A surface that mixes small nonpolar patches with acidic and basic side chains poses a chemical problem: a binder must displace water from the patches while accommodating closely spaced charges of both signs. Here that surface belonged to nitrogen regulatory protein P-II from Pseudomonadota, and the binder was an antibody Fv. Nothing was made or assayed; all structures and outcomes were computed.

Target sequence: MKEIKAFIHRNRVADVVHALRAAGFNNISVVDVKGMLKALDSREEQYSIEIGEKVIAEAKLELVCAADQVDLAVEVIRKNARTGRRHAGSIYVTGIDAAFPIDG

Starting design: VH: QVQLQQSGPRLVRPSQTLSLTCAISGDSGKPLIVELSWIRQSPSRGLEWLGRTLLLGKPINDYAVSVKSRITVNPDTSRNQFTLQLNSVTPEDTALYYCAREERYKGLEKNFYWGQGTLVTVSS VL: QSALTQPASVSGSPGQSITISCTGTSSDVEDLYEVSWYQQHPDKAPKVLLYDDSKRASGVSSRFSGSKSGNTASLTISGLQAEDQADYHCSSETGDKQWVFGGGTKLTVL

In silico complex, binder last:
């Protein structure tokens, strides 16, 4: 199994989630983040009092899928996350060593 | 081998709806993603993308800003067809219209197929 | 108007190499995405030569190659042949799920 993390512009979340669900990826987590990883174009930077630095309002999408579904998921995210800027986000794929359900 | 065959009227009057159909035949492999598009070509504007359908489990449509208020693209996988409807046409919609199919396979390889083109004239 | 600029025409002699450029024309087009190149002979539909910036479509000669740097993509045709005389178009995604074509380049083989 593989984990996919995508850091994208907040305004693209709805389109990306819609496309991922249309492709059959239904277990998606979304988290608002203050981005300092330089994954997005810095023209949208805003000062964060909490951090004391300039940040970008991003979203992190996470999903887990079979290894043979990674190419589809990445392509769907890339096609739907673009903003027309030089840097519109980043996608990271990692292996999962173990997974445990939480019953009850 | 996939083939695309276009059909539809060659003459449409102003203010009417232009409707074109693209029939898909032949054997495709098992692509990961299929994209169905409409493109038109005129001497004044060259090649112009109009819209596309991304055939996922559920289709997702996107339209060119210039025609977004007037256009609909509809896949019909049960009949191996997809259609273009362009409402409220004017003489500026006169063009050679193409349908296209793009298939992406595992390993990122793509296959491309274009229809033969349909010259549509909009005039009284 | 076209967001991608191509030269209106280029020419070369048989056996030579030529390069056709495709450049974004707006500050909102900082990079080109999924650049494709098309060959179009008179009265024919466009034929895809290259996709994803530099990958050759099936059956396309290795004489056709592509590259991209920033907001400029290039198609290079080596070993020019008479049959290469045609119109050549580029396309790119511009963001917000829009696609544009360049204005086209007429290649003349002298």
């Amino acid at each position: 199994m593989k984990e996919i993390k995508a850091f994208i512009h907040r305004n693209r979340v709805a389109d990306v989630v819609h496309a991922l669900r249309a492709a059959g990826f239904n277990n998606i987590s979304v988290v608002d983040v203050k981005g300092m990883l330089k994954a997005l174009d810095s023209r949208e930077e805003q000062y964060s009092i909490e951090i004391g630095e300039k940040v970008i309002a991003e979203a992190k999408l996470e999903l887990v899928c079979a290894a043979d579904q990674v190419d589809l998921a990445v392509e769907v995210i890339r096609k739907n996350a673009r903003t027309g800027r030089r840097h519109a986000g980043s996608i990271y794929v990692t292996g999962i060593d173990a997974a445990f359900p939480i019953d009850g | 081998q996939v083939q695309l065959q276009q059909s539809g009227p060659r003459l449409v009057r102003p203010s009417q709806t232009l409707s074109l159909t693209c029939a898909i035949s032949g054997d495709s492999g098992k692509p990961l993603i299929v994209e169905l598009s409409w493109i038109r070509q005129s001497p004044s504007r060259g090649l112009e993308w109009l819209g596309r359908t991304l055939l996922l489990g559920k289709p997702i449509n996107d339209y060119a800003v210039s025609v977004k208020s007037r256009i609909t693209v509809n896949p019909d996988t049960s009949r191996n067809q997809f259609t273009l409807q362009l409402n409220s046409v004017t003489p500026e919609d006169t063009a050679l219209y193409y349908c296209a199919r793009e298939e992406r396979y595992k390993g990122l390889e793509k296959n491309f197929y274009w229809g033969q083109g349909t010259l549509v004239t909009v005039s009284s | 108007q076209s967001a991608l600029t191509q030269p209106a025409s280029v020419s070369g002699s048989p056996g030579q190499s030529i390069t056709i450029s495709c450049t974004g024309t707006s500050s909102d087009v900082e990079d080109l995405y999924e650049v494709s190149w098309y060959q179009q002979h008179p009265d024919k539909a466009p034929k895809v030569l290259l996709y994803d910036d530099s990958k050759r479509a099936s059956g396309v000669s290795s004489r056709f190659s592509g590259s991209k740097s920033g907001n400029t993509a290039s198609l290079t045709i080596s070993g020019l042949q008479a049959e290469d005389q045609a119109d050549y178009h580029c396309s790119s995604e511009t963001g917000d799920k829009q696609w544009v074509f360049g204005g086209g380049t007429k290649l003349t083989v002298l």

Numbering runs sequentially along each chain, without an antibody scheme. Binder residues are marked heavy-chain or light-chain; unmarked ones belong to the target.

## Step 1

With heavy-chain I60T and light-chain Y33F and E34R in place, the binder was predicted to fall far behind the starting design. The isoleucine had covered H18, A19 and A22, the tyrosine had hydrogen-bonded to the R85 and R86 backbone, and the glutamate had formed a salt bridge with R82. The variant could not be placed reliably. Arginine facing R82 plausibly caused repulsion, but any of the three could have contributed.

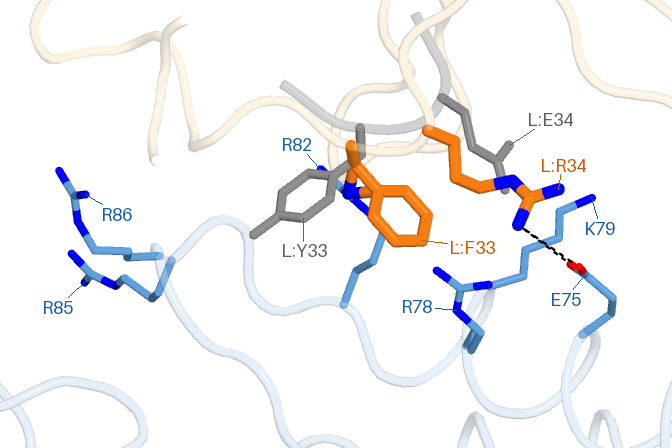
Light-chain E34R and Y33F near R82, R85 and R86, with old side chains gray, new ones orange and target residues blue. Dashes in these pictures mark polar contacts in a single prediction; the text counts only contacts that most of the models share.

## Step 2

Predicted binding after heavy-chain I33Y and R104Y and light-chain K97G deteriorated sharply. The isoleucine had rested against L72 and E75, while the arginine had paired with E75 and the lysine with D15. No dependable bound structure emerged. Removing two positive partners while enlarging a contact residue may have been too much.

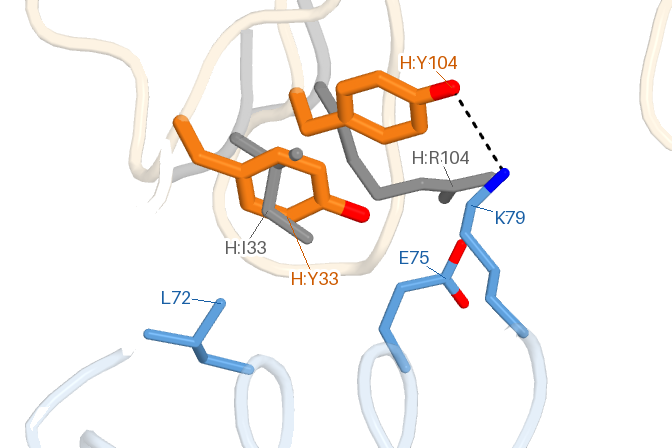
Heavy-chain I33Y and R104Y beside L72, E75 and K79.

## Step 3

Light-chain E30D and D31E, set against the start, were computed as equivalent. Both kept their charge but changed their reach, losing salt bridges to R43 and R86 respectively, although the new glutamate still lay against R86. Those bridges probably contributed little, as is common where water competes for charges.

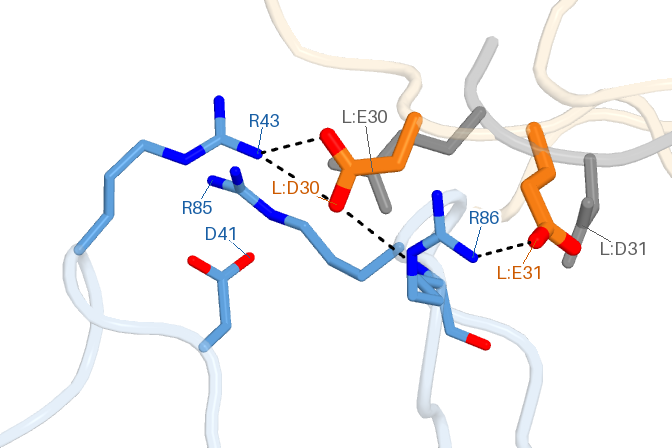
Light-chain E30D and D31E with R43, R85 and R86.

## Step 4

With light-chain D31G, E34D and D96Y, the binder appeared in the model to match the start. Glycine gave up the R86 bridge, and tyrosine, like the aspartate it replaced, only grazed R12. The shorter acid at light-chain 34 still paired with R82, suggesting that charge mattered more than length there. The start remained the best design so far.

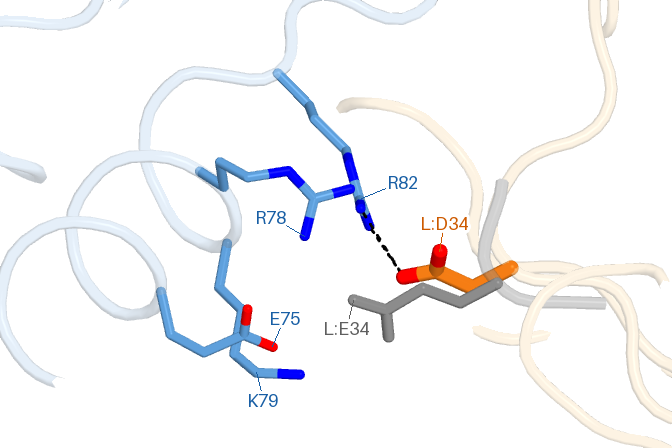
Light-chain E34D among E75, R78, K79 and R82.

## Step 5

Modelled binding after heavy-chain G57Q and L108G improved. Glutamine preserved the backbone hydrogen bond to A22 and added contact with A23, while heavy-chain L32 gained contact with L72. Neither residue at heavy-chain 108 engaged the target steadily. Fuller coverage of nonpolar surface could explain the gain, though neither mutation was tried alone. Both were carried forward.

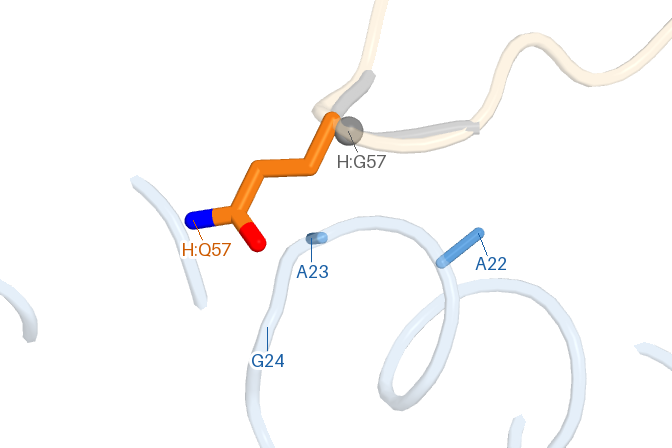
Heavy-chain G57Q beside A22, A23 and G24.

## Step 6

Heavy-chain R104Y and K106P with light-chain L32F, compared with the best design so far, gave better predicted binding. Tyrosine traded the E75 salt bridge for a hydrogen bond and close contact with K79. Proline only brushed D71, and phenylalanine G84. Elsewhere, heavy-chain I33 reached V76 and heavy-chain L56 reached A19, so a closer fit on the helices may have helped. All three mutations were kept, showing that the tyrosine from step 2 was acceptable in different company.

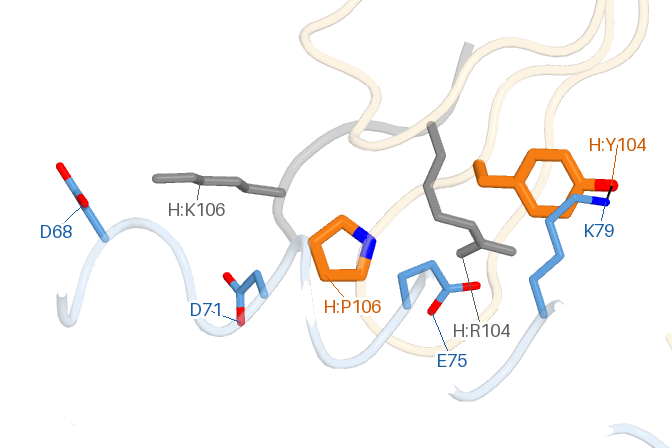
Heavy-chain R104Y and K106P with D68, D71, E75 and K79.

## Step 7

With heavy-chain L32F and Y105G and light-chain E34D, the binder was predicted to underperform the best design so far by a wide margin. Leucine had spanned D71, L72 and E75, whereas phenylalanine held only D71. Glycine lost a faint E75 contact, and aspartate retained the R82 bridge. Poorer helix coverage, or a loop loosened by glycine, could have been responsible.

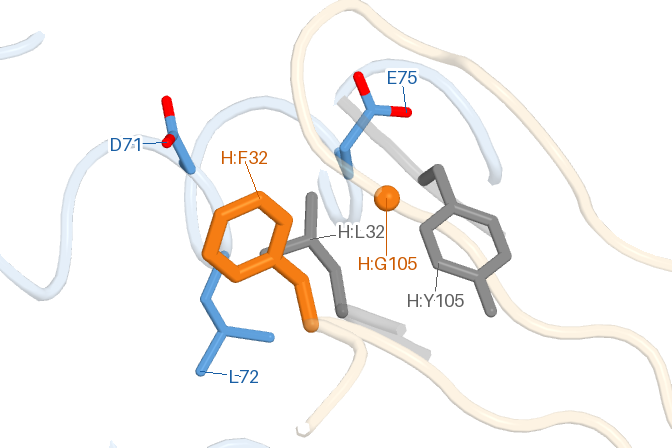
Heavy-chain L32F and Y105G near D71, L72 and E75.

## Step 8

Computed binding after heavy-chain G108D and light-chain E30R and F32N remained comparable. Aspartate gained a bridge to R78 but sat near the like-charged E75. Asparagine hydrogen-bonded to the G84 backbone, arginine stayed peripheral, and heavy-chain L32 slipped off E75. Gains and losses may have cancelled, and nothing was kept.

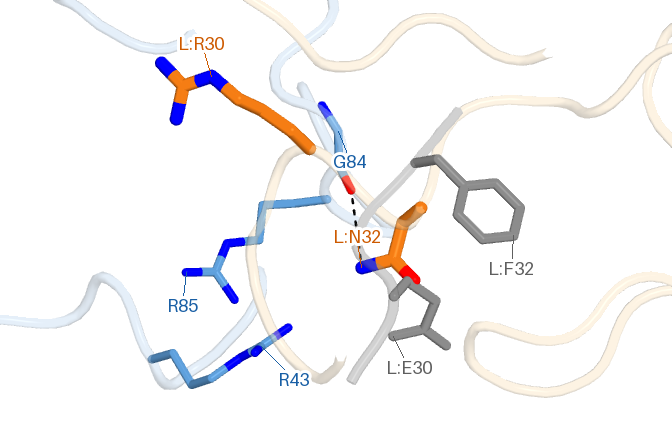
Light-chain F32N and E30R with R43, G84 and R85, the old binder overlaid on the new pose.

## Step 9

Heavy-chain I33L and Q57K with light-chain E30D, weighed against the best design so far, were predicted to be equivalent and were set aside. Leucine kept E75 but exchanged V76 for L72. Lysine reproduced glutamine's contacts with A22 and A23. Aspartate picked up a bridge to R43 without evident benefit.

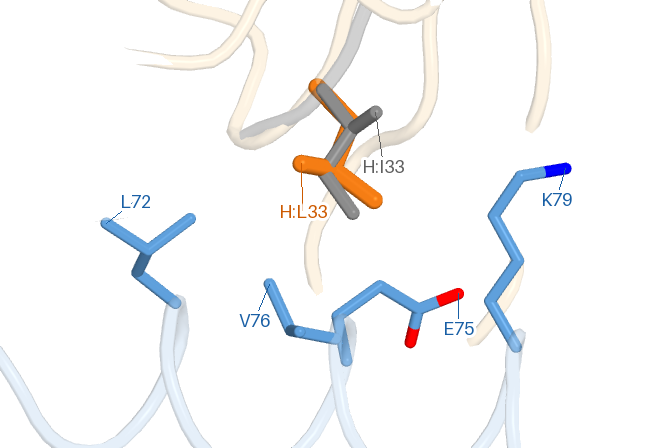
Heavy-chain I33L among L72, E75, V76 and K79.

## Step 10

With heavy-chain L32F and I60L, the binder was expected to match the best design so far, which stayed unchanged. The new leucine kept A19 and A22 but lost H18. Phenylalanine this time covered D71, L72 and E75, so the ring alone seemed an insufficient explanation for step 7.

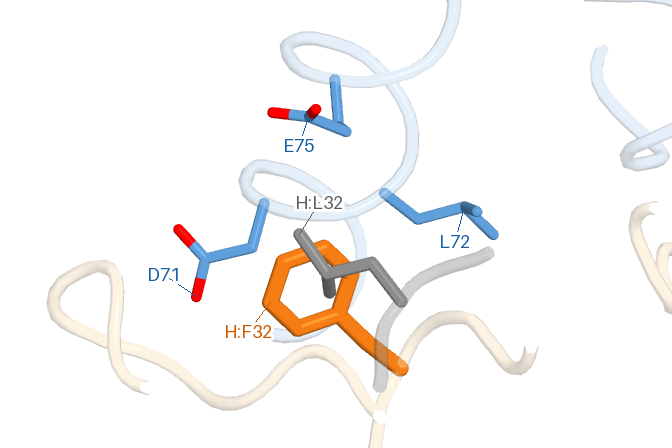
Heavy-chain L32F beside D71, L72 and E75.

## Step 11

Predicted binding after heavy-chain L32K and light-chain F32R and D52I deteriorated. Lysine kept D71 and L72 but lost E75. Arginine made a backbone hydrogen bond with T83 yet pressed against the positive R12, and isoleucine replaced an R82 salt bridge with simple contact. Repulsion and a charge placed against L72 were both plausible costs.

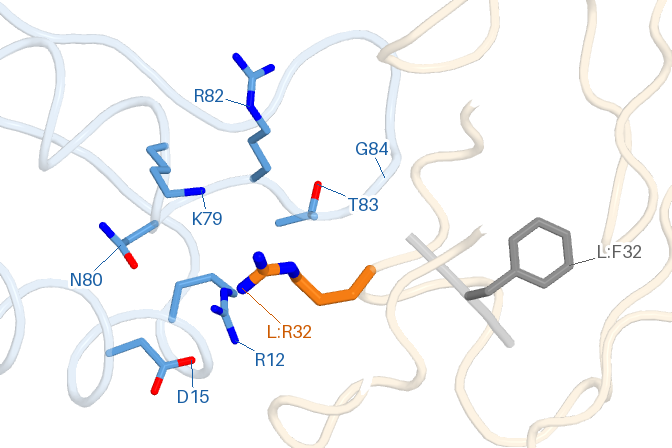
Light-chain F32R with R12, R82, T83 and G84, the old binder overlaid on the new pose.

## Step 12

Heavy-chain K58E, Y104F and N111E, against the best design so far, came out level in predicted binding and were not retained. Heavy-chain 58 kept its A22 hydrogen bond despite the charge reversal, as a backbone bond can. Phenylalanine lost the hydrogen bond to K79 but still leaned on it, suggesting that the hydroxyl was dispensable. Heavy-chain 111 had no lasting contact in either form.

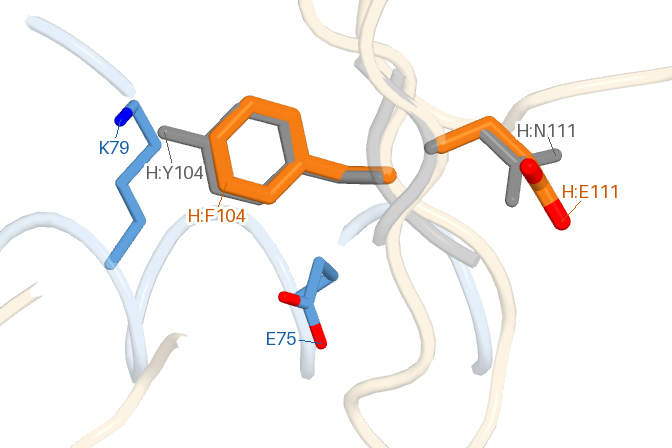
Heavy-chain Y104F and N111E with E75 and K79.

## Step 13

With heavy-chain K58V and Y104R and light-chain D52G, the binder was predicted to outbind the best design so far. The restored arginine now both bridged to E75 and lay along K79, despite nearby R78. Valine preserved the A22 contacts, and glycine surrendered a bridge to R82. Heavy-chain I33 and E102 also engaged K79, and the heavy-chain G107 backbone bonded to E75. This richer network probably outweighed the lost bridge, but no single mutation could be credited. All three were carried forward.

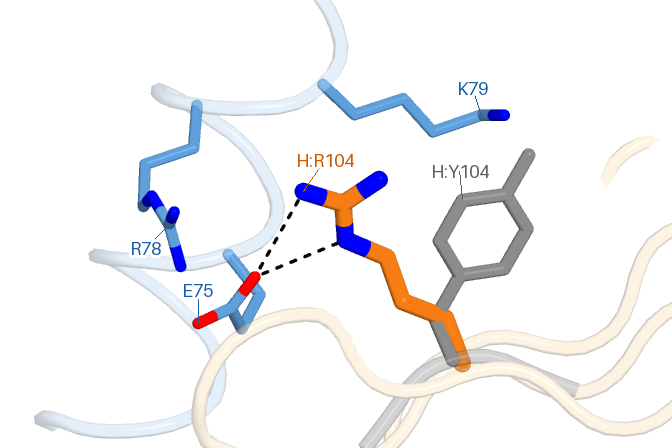
Heavy-chain Y104R beside E75, R78 and K79.

## Step 14

Modelled binding after heavy-chain E35R and G107N deteriorated greatly. Glutamate had paired with K79, and the glycine backbone had bonded to E75 and R78. The variant's placement was uncertain. Arginine may have repelled K79, or asparagine may have disturbed a loop shape that relied on glycine's flexibility.

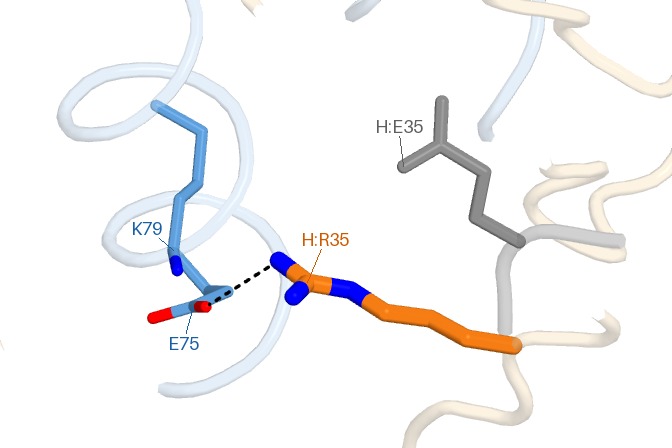
Heavy-chain E35R near E75 and K79.

## Step 15

Heavy-chain I33L and Q57K with light-chain E34Y, relative to the best design so far, were computed to be far worse, with no trustworthy bound arrangement. Isoleucine had contacted E75, V76 and K79, glutamine A22 and A23, and glutamate R82. Because both heavy-chain mutations were tolerated in step 9, albeit in another background, suspicion fell on replacing R82's acidic partner with a bulky neutral ring.

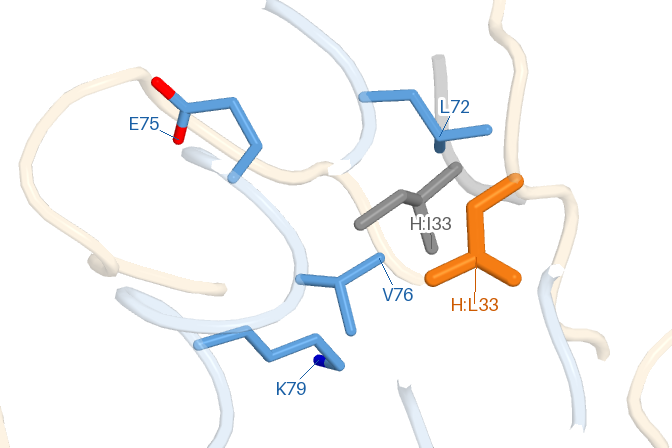
Heavy-chain I33L with L72, E75, V76 and K79, the variant overlaid on the earlier design's pose.

## The resulting design

The best design overall came from step 13. It carried heavy-chain G57Q, K58V, K106P and L108G and light-chain L32F and D52G. It was predicted to bind far better than the start, with moderate confidence in its modelled interface.

Final design: VH: QVQLQQSGPRLVRPSQTLSLTCAISGDSGKPLIVELSWIRQSPSRGLEWLGRTLLLQVPINDYAVSVKSRITVNPDTSRNQFTLQLNSVTPEDTALYYCAREERYPGGEKNFYWGQGTLVTVSS VL: QSALTQPASVSGSPGQSITISCTGTSSDVEDFYEVSWYQQHPDKAPKVLLYGDSKRASGVSSRFSGSKSGNTASLTISGLQAEDQADYHCSSETGDKQWVFGGGTKLTVL

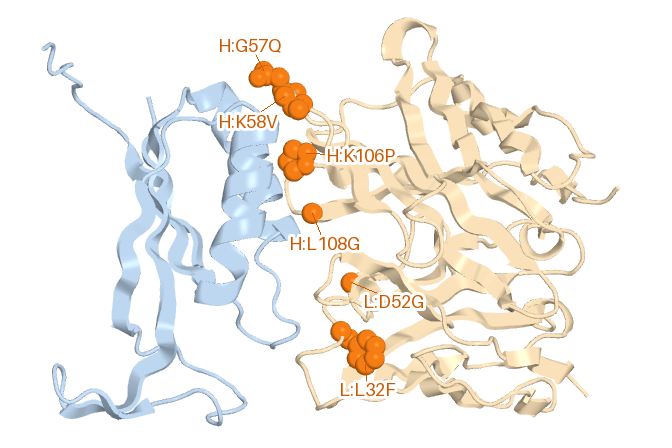
The whole complex, with the target pale blue, the binder pale orange and side chains that differ from the start as orange spheres.

The predictions favored nonpolar side chains on both helices: heavy-chain 32 and 33 along D71 to K79, and heavy-chain 56 and 60 over H18 to A23. Heavy-chain 57 and 58 held A22 through their backbones and accepted varied side chains. Heavy-chain 104 accommodated an aromatic ring or arginine, with arginine reaching both E75 and K79 in the best design, and glycines at heavy-chain 107 and 108 offered backbone bonds to E75.

They also favored acids at heavy-chain 35 and 102 for K79, an acid at light-chain 34 for R82, and lysine at light-chain 97 for D15, though these preferences were inferred from contacts and grouped mutations. Bridges from light-chain 30, 31 and 52 appeared optional. The changes to avoid, on this evidence, were removing the acid at light-chain 34, facing R12, K79 or R82 with new positive charges, and putting polar side chains at heavy-chain 32, 33 or 60.